Edits to a minibinder against an LRAT domain-containing protein

The target was an LRAT domain-containing protein from an Oscillospiraceae bacterium, or possibly one domain of it: MEWVIKQPKKGDIIRTKVKFYHHYGIFVDEENIIQFGFRDNSGVDPETIEVLSTDIKTFCDGAPFETADLSVKEKLKRKSVKETVQSAQSALGQRGYNILHNNCEHFVNRCVFGEAQSSFLNNARDEIRAKLSKTKIDTK

The starting design was an 83-residue minibinder with three helices: NEESEEKPDEVIEKLFKEKMKYLIYKVENTKDKEEKLSYLFDLLVALLLFMKHKKAVKGENEFAEEFEKMLDKLMKKYLELAQ

Here is the predicted structure of the unmutated complex.
């Protein structure tokens, strides 16, 4: 998928940059960005992170946002807009945030594709695998 | 947002620190070899990402050498356990 500056439509994935990461959400409308995130989690215990809805201003927190532009293959694989929004809305209040296995990117991909994935984490895992293959141990 | 609160990037850093602390505990206290290797692999991934985060936020090389040494040590632990 590509990331573009354009007005999102219902069921689109949007993201905004947070340092070297992105924060992801499902766009329902400008008042309802459903996300597994912490935009209102300032000063609170990270274990209280839950799926929540904010307006787009709160989601962005002063940064621009981007909208996912799906490839032809991704458009064929994705769930319907209705199913995507229903999945996101039914998840409101769910907890169990795991930055490695169940983060905001996993959430949006689960809503849109039915499979929790993170290209960011998969790339990090592949980098570790490559480093391990090059690492030598000088045991007896 | 609030007068004494963490910013979103500080929350992300805290999440990585908490995850690494948990994974260190699990590596030290898990007896099953396969589960121990799984926790140790997750720890390697978390450390790599934390290192990349610190480079992006602070200073590019101030912590790089220390993190690379720690990463190398843990990778050797992984390979020794996997034998």
């Amino acid at each position: 998928m590509e990331w573009v500056i354009k007005q999102p439509k219902k069921g689109d994935i949007i993201r905004t940059k947070v340092k070297f990461y992105h924060h992801y959400g499902i766009f329902v409308d400008e008042e309802n960005i459903i996300q597994f995130g912490f935009r209102d989690n300032s000063g609170v215990d990270p274990e209280t992170i839950e799926v929540l809805s904010t307006d787009i201003k709160t989601f962005c927190d002063g940064a621009p946002f981007e909208t996912a532009d799906l490839s032809v293959k991704e458009k064929l694989k994705r769930k319907s807009v209705k199913e995507t929004v229903q999945s996101a809305q039914s998840a409101l209040g769910q907890r169990g945030y795991n930055i490695l296995h169940n983060n905001c990117e996993h959430f949006v991909n689960r809503c849109v594709f039915g499979e929790a994935q993170s290209s960011f984490l998969n790339n990090a895992r592949d980098e570790i695998r490559a480093k391990l293959s090059k690492t030598k141990i000088d045991t007896k | 947002n609030e007068e004494s609160e963490e910013k979103p990037d500080e929350v992300i850093e805290k999440l990585f620190k908490e995850k690494m602390k948990y994974l260190i505990y699990k590596v030290e206290n898990t007896k099953d070899k396969e589960e121990k290797l799984s926790y140790l692999f997750d720890l390697l991934v978390a450390l790599l990402l934390f290192m990349k985060h610190k480079k992006a936020v602070k200073g590019e090389n101030e912590f790089a050498e220390e993190f690379e040494k720690m990463l190398d040590k843990l990778m050797k632990k992984y390979l020794e356990l996997a034998q």

The site combined a stretch rich in loops with a helical surface. Binder helix 1 lay across target V18, Y21, F38, P46 and the loop carrying Y97, I99 and L100. Helix 2 reached the same loop through D42, while its F41, L44, V45, L48 and L49 covered the target's helical surface from F120 to L132. Helix 3 continued along target K131, L132 and T135. All structures and effects on binding described here were computed, and none was measured.

The first variant, E5H/L15I, was compared with the starting design, the initial baseline. Binder E5 had no persistent partner, whereas L15 sat among target F38, P46, I49, Y97 and I99. Predicted stability was essentially unchanged, and the edits were dropped. Isoleucine kept all those neighbours except P46, suggesting that the patch accepted another aliphatic shape, and histidine found no lasting contact.

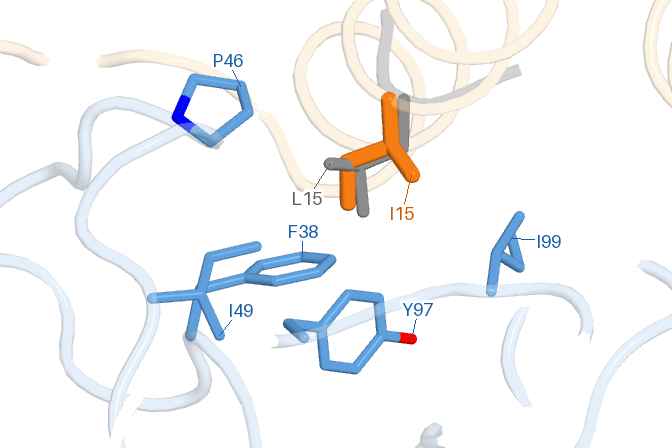
L15I among target F38, P46, I49, Y97 and I99, with the old side chain gray, the new one orange and target residues blue. These views use one predicted model apiece and draw its polar contacts as dashes; the text counts only contacts that most of the models share.

A46M lengthened a helix 2 alanine that only grazed target L100. It was predicted to destabilize the complex and was discarded. Methionine reached target I99 and L100, but other binder residues lost packing against target K19, F20 and Y21. Accommodating the long side chain may have shifted the binder.

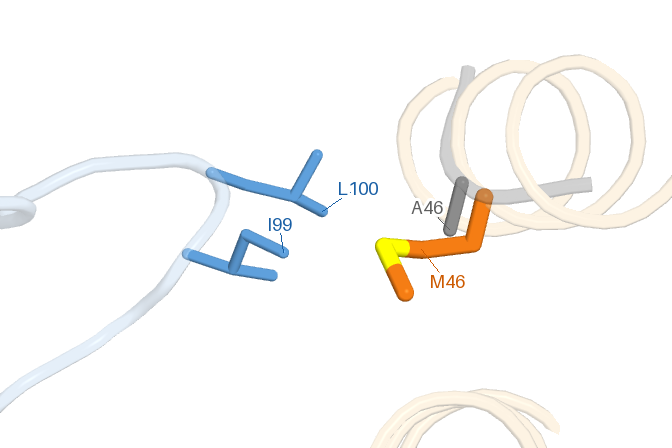
A46M beside target I99 and L100.

L15Y/D42N changed the leucine in the hydrophobic patch and an aspartate that lay against target L100 and hydrogen-bonded to H101. The pair was predicted to destabilize the complex. Tyrosine bonded to the backbone of target I99 but gave up F38, I49 and Y97, while asparagine lost the H101 bond. The ring may have been too bulky, though either edit could have been responsible.

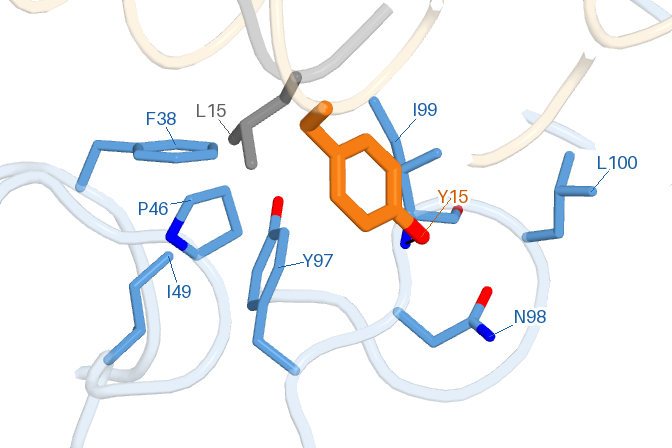
L15Y with target F38, P46, I49 and the loop from Y97 to L100.

Next came E5Q/V45I/A46E/L49R. Binder E5 was free, V45 rested on target R125 and I128, and A46 skimmed target L100. Binder L49 lay on target F120 and A124, with a backbone hydrogen bond to Y21. This variant was predicted to destabilize the complex severely. It could not be placed reliably on the target, so there were no new contacts to read. Putting two charges against hydrophobic surface was a plausible cause.

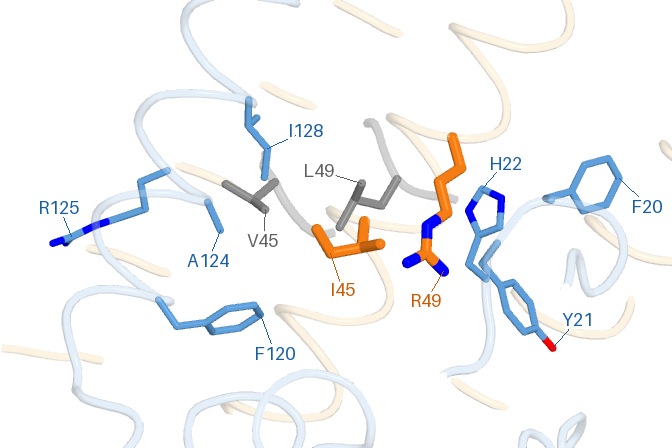
L49R and V45I near target F20, Y21, F120, A124, R125 and I128.

P8L/D42T replaced a proline touching target V18 and the aspartate bonded to target H101. The modelled complex was about as stable as before, so the baseline stood. Leucine reached target F38 as well as V18, while threonine only brushed L100 and H101. Either the hydrogen bond was dispensable or the added packing offset its loss.

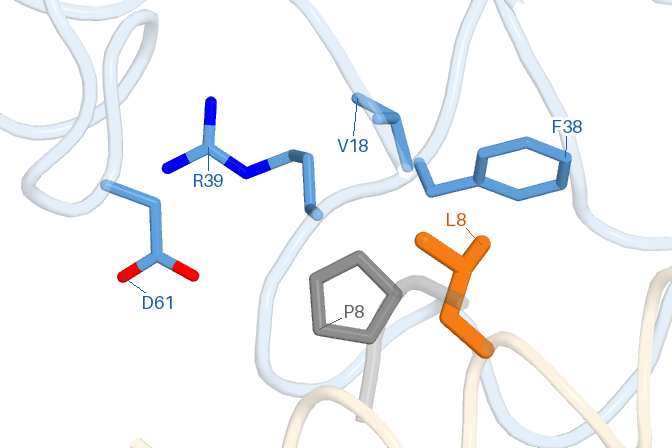
P8L with target V18, F38, R39 and D61.

In E5D/L23D, the old glutamate had no regular partner and the leucine made only glancing contact with target L100. The edits were predicted to be neutral and were not kept. Neither aspartate engaged the target consistently, as might be expected at the margin of an interface.

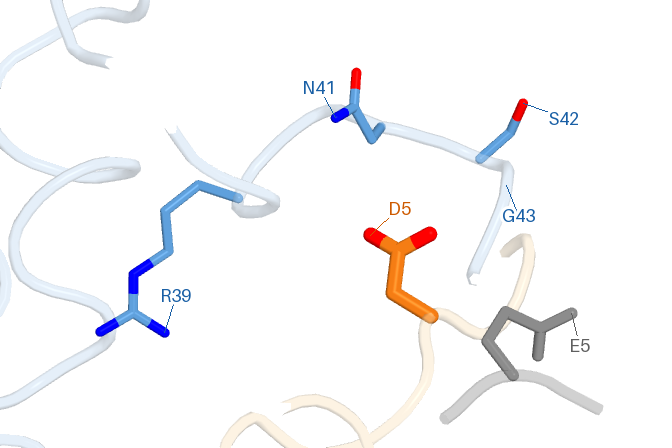
E5D with target R39, N41, S42 and G43.

S4R/P8R put arginines in place of an unengaged serine and the proline on target V18. The pair was predicted to stabilize the complex and became the baseline. Both arginines formed salt bridges with target D61, and binder R8 kept the V18 contact. Binder E5 now paired with target K19, and K7 and E10 met target V44, although some packing on target Y21 and I99 was lost. Charge complementarity probably helped, but the two edits' shares could not be separated.

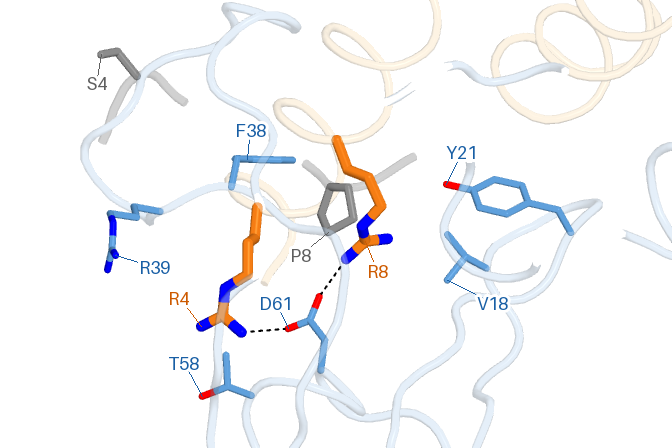
P8R and S4R near target V18, Y21, F38, R39, T58 and D61.

V11I added one carbon to a valine that by then lay on target V44 and P46. This edit was predicted to stabilize the complex and was carried forward. Isoleucine contacted target F38, V44 and I49, and probably filled the hydrophobic space between them better. Nearby, binder R4 traded its salt bridge for packing on target F38, and binder K7 bonded to the backbone of target S42.

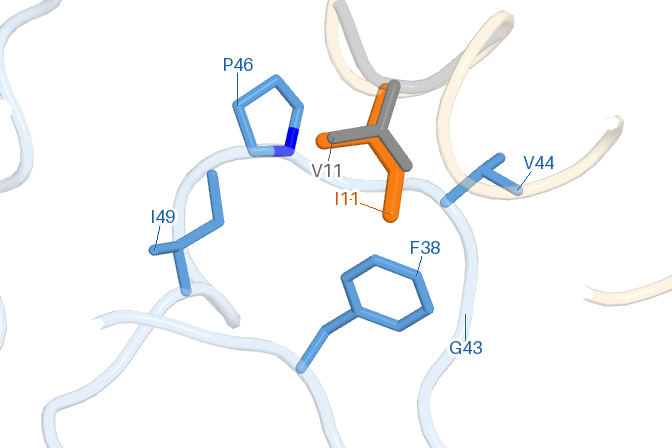
V11I among target F38, G43, V44, P46 and I49.

L79N introduced a polar side chain on helix 3, where leucine touched target L132, T135 and K136. It made little difference to predicted stability and was left behind. Asparagine stayed against target K136 and hydrogen-bonded to the L132 backbone, which may have compensated for the lost hydrophobic contact.

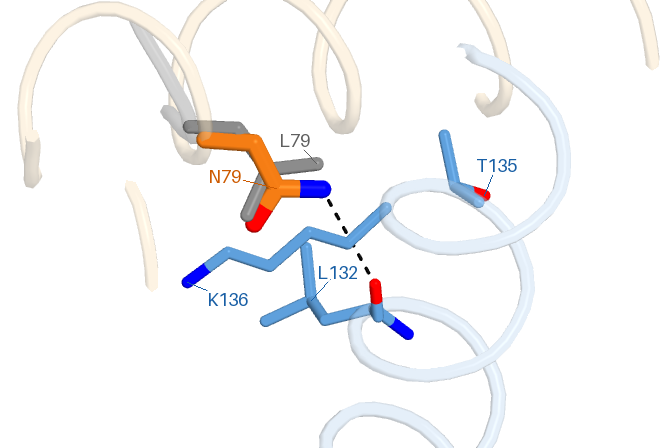
L79N beside target L132, T135 and K136.

L15T shortened the leucine then resting on target P46, I49 and Y97. The edit was predicted to destabilize the complex, and leucine stayed. Threonine touched target P46, Y97 and I99 but not I49. In this baseline, a smaller and more polar side chain probably covered the patch less well.

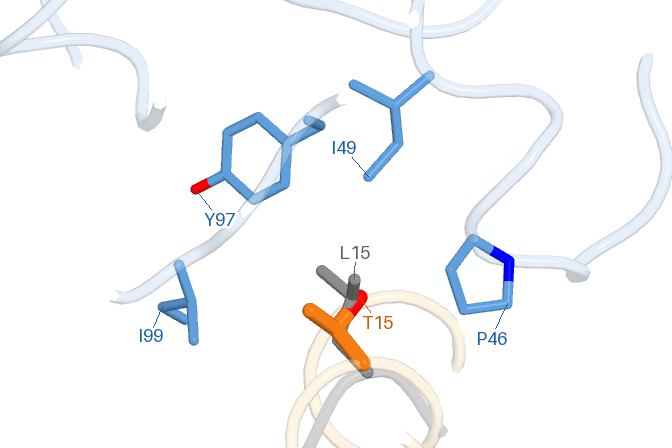
L15T with target P46, I49, Y97 and I99.

M75L exchanged a helix 3 methionine lying against target K131 and L132. Computed stability hardly moved, and the baseline was retained. Leucine had the same two partners, so either hydrophobic side chain seemed adequate.

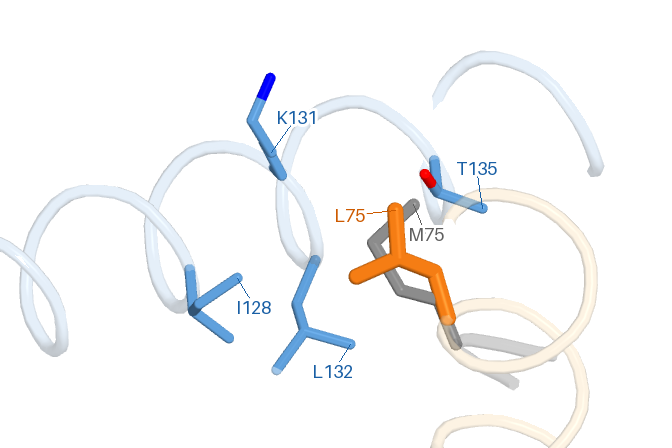
M75L near target I128, K131, L132 and T135.

E18Q neutralized a glutamate that touched target P46 and sat close to the acidic D45. No appreciable effect on the complex was predicted, and glutamate remained. Glutamine removed the like-charge pairing but nearly lost P46, so two small effects may have cancelled.

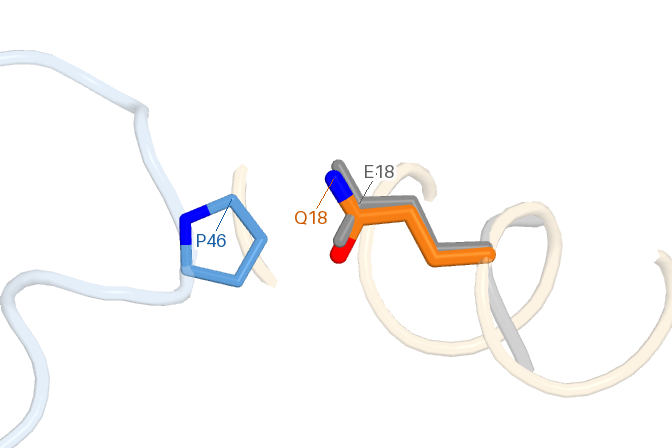
E18Q beside target P46.

N1G/K14N/K19Q/M75L spanned much of the binder. Its N1 had skimmed target D61, K14 lay on target V44 and P46, K19 on target L100, and M75 on target K131 and L132. Together the edits were predicted to stabilize the complex, and all four entered the baseline. The glycine backbone bonded to target D61, asparagine to the backbone of target V44, and glutamine to that of target I99. Leucine kept methionine's contacts and had been neutral alone, so the gain probably came from among the other three edits.

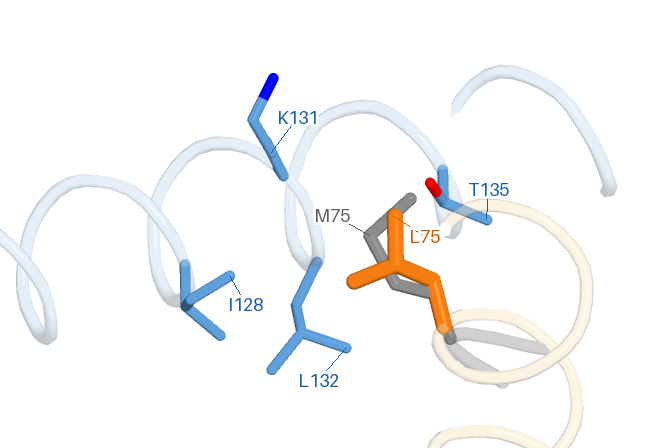
M75L, one of the four edits, with target I128, K131, L132 and T135.

L15T/A46L shrank the leucine now on target P46, Y97 and I99 and enlarged the alanine beside target L100. The combination was predicted to stabilize the complex, and both edits were kept. Threonine held the same three partners, while the new leucine packed against target I99 and L100. L15T alone had been unfavorable, but binder L15 had since lost its contact with target I49, perhaps leaving less to forfeit. Leucine at 46 may have fitted where methionine had not because of its shape or the smaller residue at 15, though it was never tested alone.

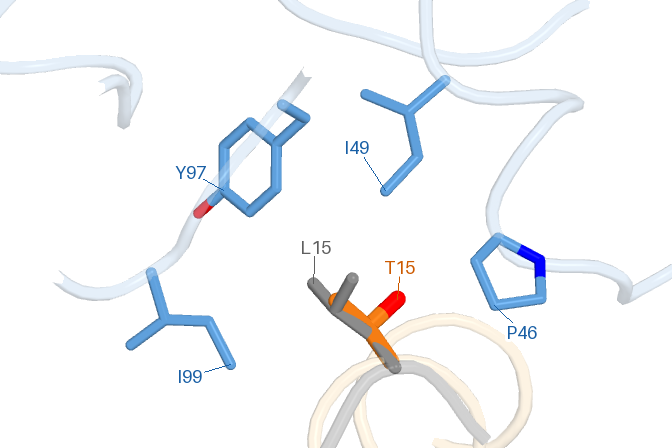
L15T, made alongside A46L, among target P46, I49, Y97 and I99.

E5Q/E10P/K52R/L79A involved all three helices. Binder E5 paired with target K19, E10 touched target V44, K52 met target F20 and E127, and L79 lay on target L132, T135 and K136. The set was predicted to destabilize the complex strongly. Arginine and proline kept the old contacts, but glutamine lost the salt bridge and alanine retained only T135. Binder R4 and K7 also came off target F38. Proline may have distorted helix 1, although its effect could not be separated from the other losses.

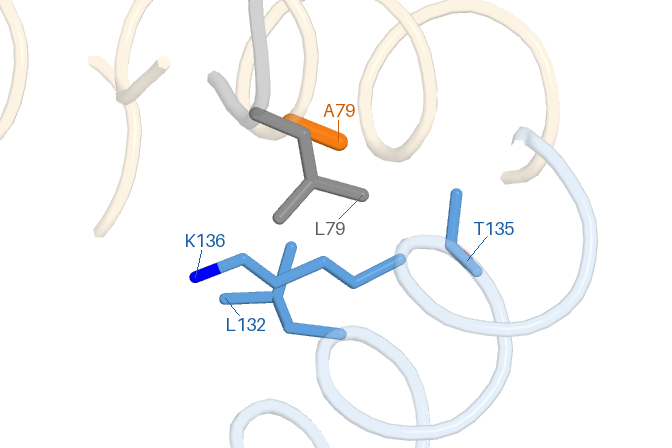
L79A with target L132, T135 and K136.

T15I/Y78F removed two hydroxyls, from the threonine on target P46, Y97 and I99 and the tyrosine on target L132. Predicted stability stayed level, and neither edit was adopted. Both new residues kept the same partners, suggesting that neither hydroxyl was essential.

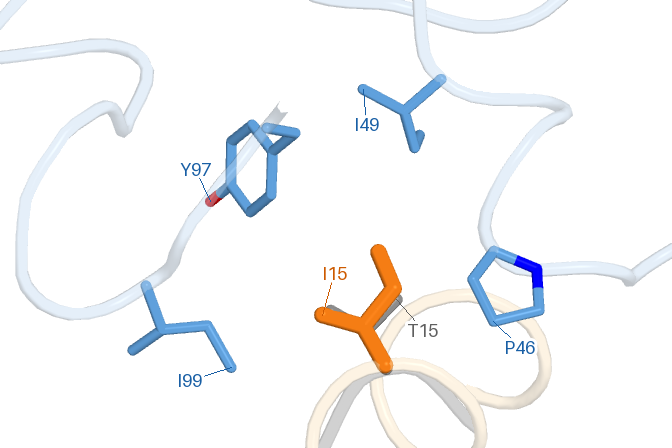
T15I among target P46, I49, Y97 and I99.

I11A/L75I trimmed the isoleucine between target F38, V44 and I49 and reshaped the leucine on target K131 and L132. This variant was predicted to destabilize the complex. Alanine no longer reached target I49, and binder G1 and R4 lost their bonds to target D61 and F38, respectively. Isoleucine at 75 kept its partners and added target T135. An underfilled space at 11 was the likelier explanation, in keeping with V11I, but was not isolated.

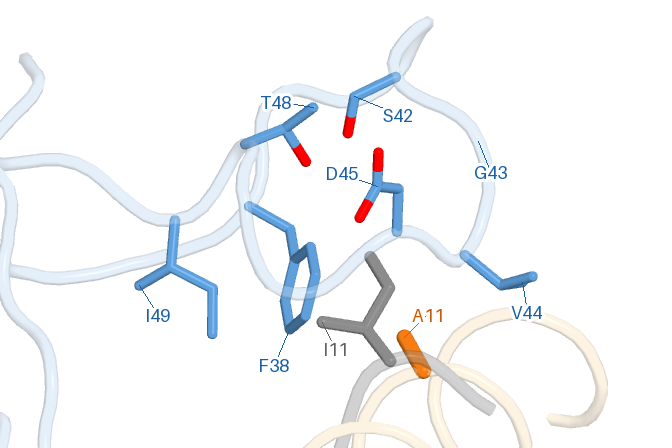
I11A with target residues including F38, V44 and I49.

E5D/Q19A/D42L/L79A changed the binder's partner for target K19, the glutamine bonded to the backbones of target Y97 and I99, the aspartate bonded to target H101, and the leucine on target L132, T135 and K136. It was predicted to destabilize the complex by a wide margin. Those polar links disappeared, the new aspartate sat near the like-charged target D61, and alanine at 79 made only marginal contact. Several losses probably added up.

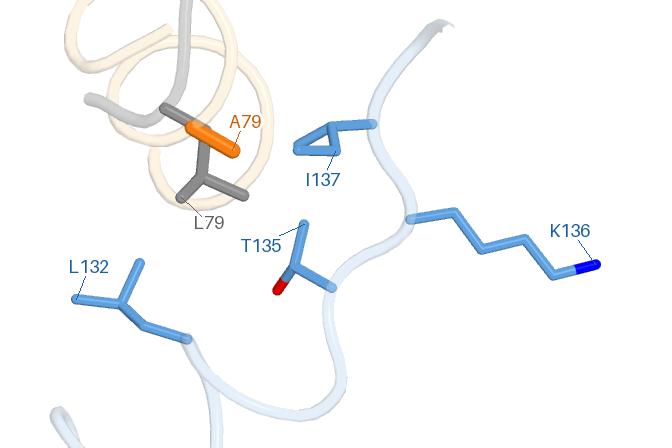
L79A near target L132, T135, K136 and I137.

The best design overall carried N1G/S4R/P8R/V11I/K14N/L15T/K19Q/A46L/M75L. It was predicted to form a far more stable complex than the starting design, with a confidently modelled interface. Its sequence was: GEEREEKRDEIIENTFKEQMKYLIYKVENTKDKEEKLSYLFDLLVLLLLFMKHKKAVKGENEFAEEFEKMLDKLLKKYLELAQ

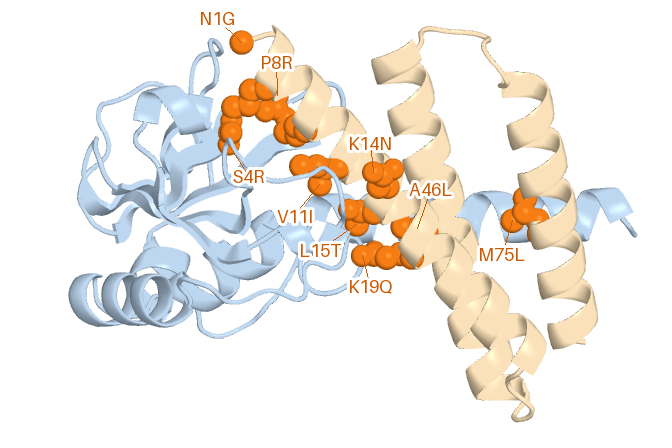
The whole final complex, with the target pale blue, the binder pale orange and side chains that differ from the start as orange spheres.

Against this target, the predictions favored a first helix that combined polar anchors with compact hydrophobic packing. Arginines at binder positions 4 and 8 faced target D40 and D61 and lay against F38. Isoleucine at 11, the only edit to give a gain by itself, fitted between target F38, V44 and I49. Amide side chains at 14 and 19, introduced as part of a group, bonded to the target's loop backbone. Position 15 suited a medium aliphatic residue, or threonine in the later setting with leucine at 46 covering target I99 and L100.

On the other helices, the favored design kept hydrophobic side chains at 41, 44, 45, 48 and 49 against the target surface around A124, I128 and L132, though none was probed singly. Binder D42 and K52 supplied polar links to target H101 and E127. Position 75 accepted methionine or leucine, and 79 leucine or asparagine. The predictions disfavored methionine at 46 and threonine at 15 as lone edits. With less certainty, since these came in combinations, they also argued against charges at 46 and 49, proline at 10, tyrosine at 15, and cutting 11, 19 or 79 back to alanine.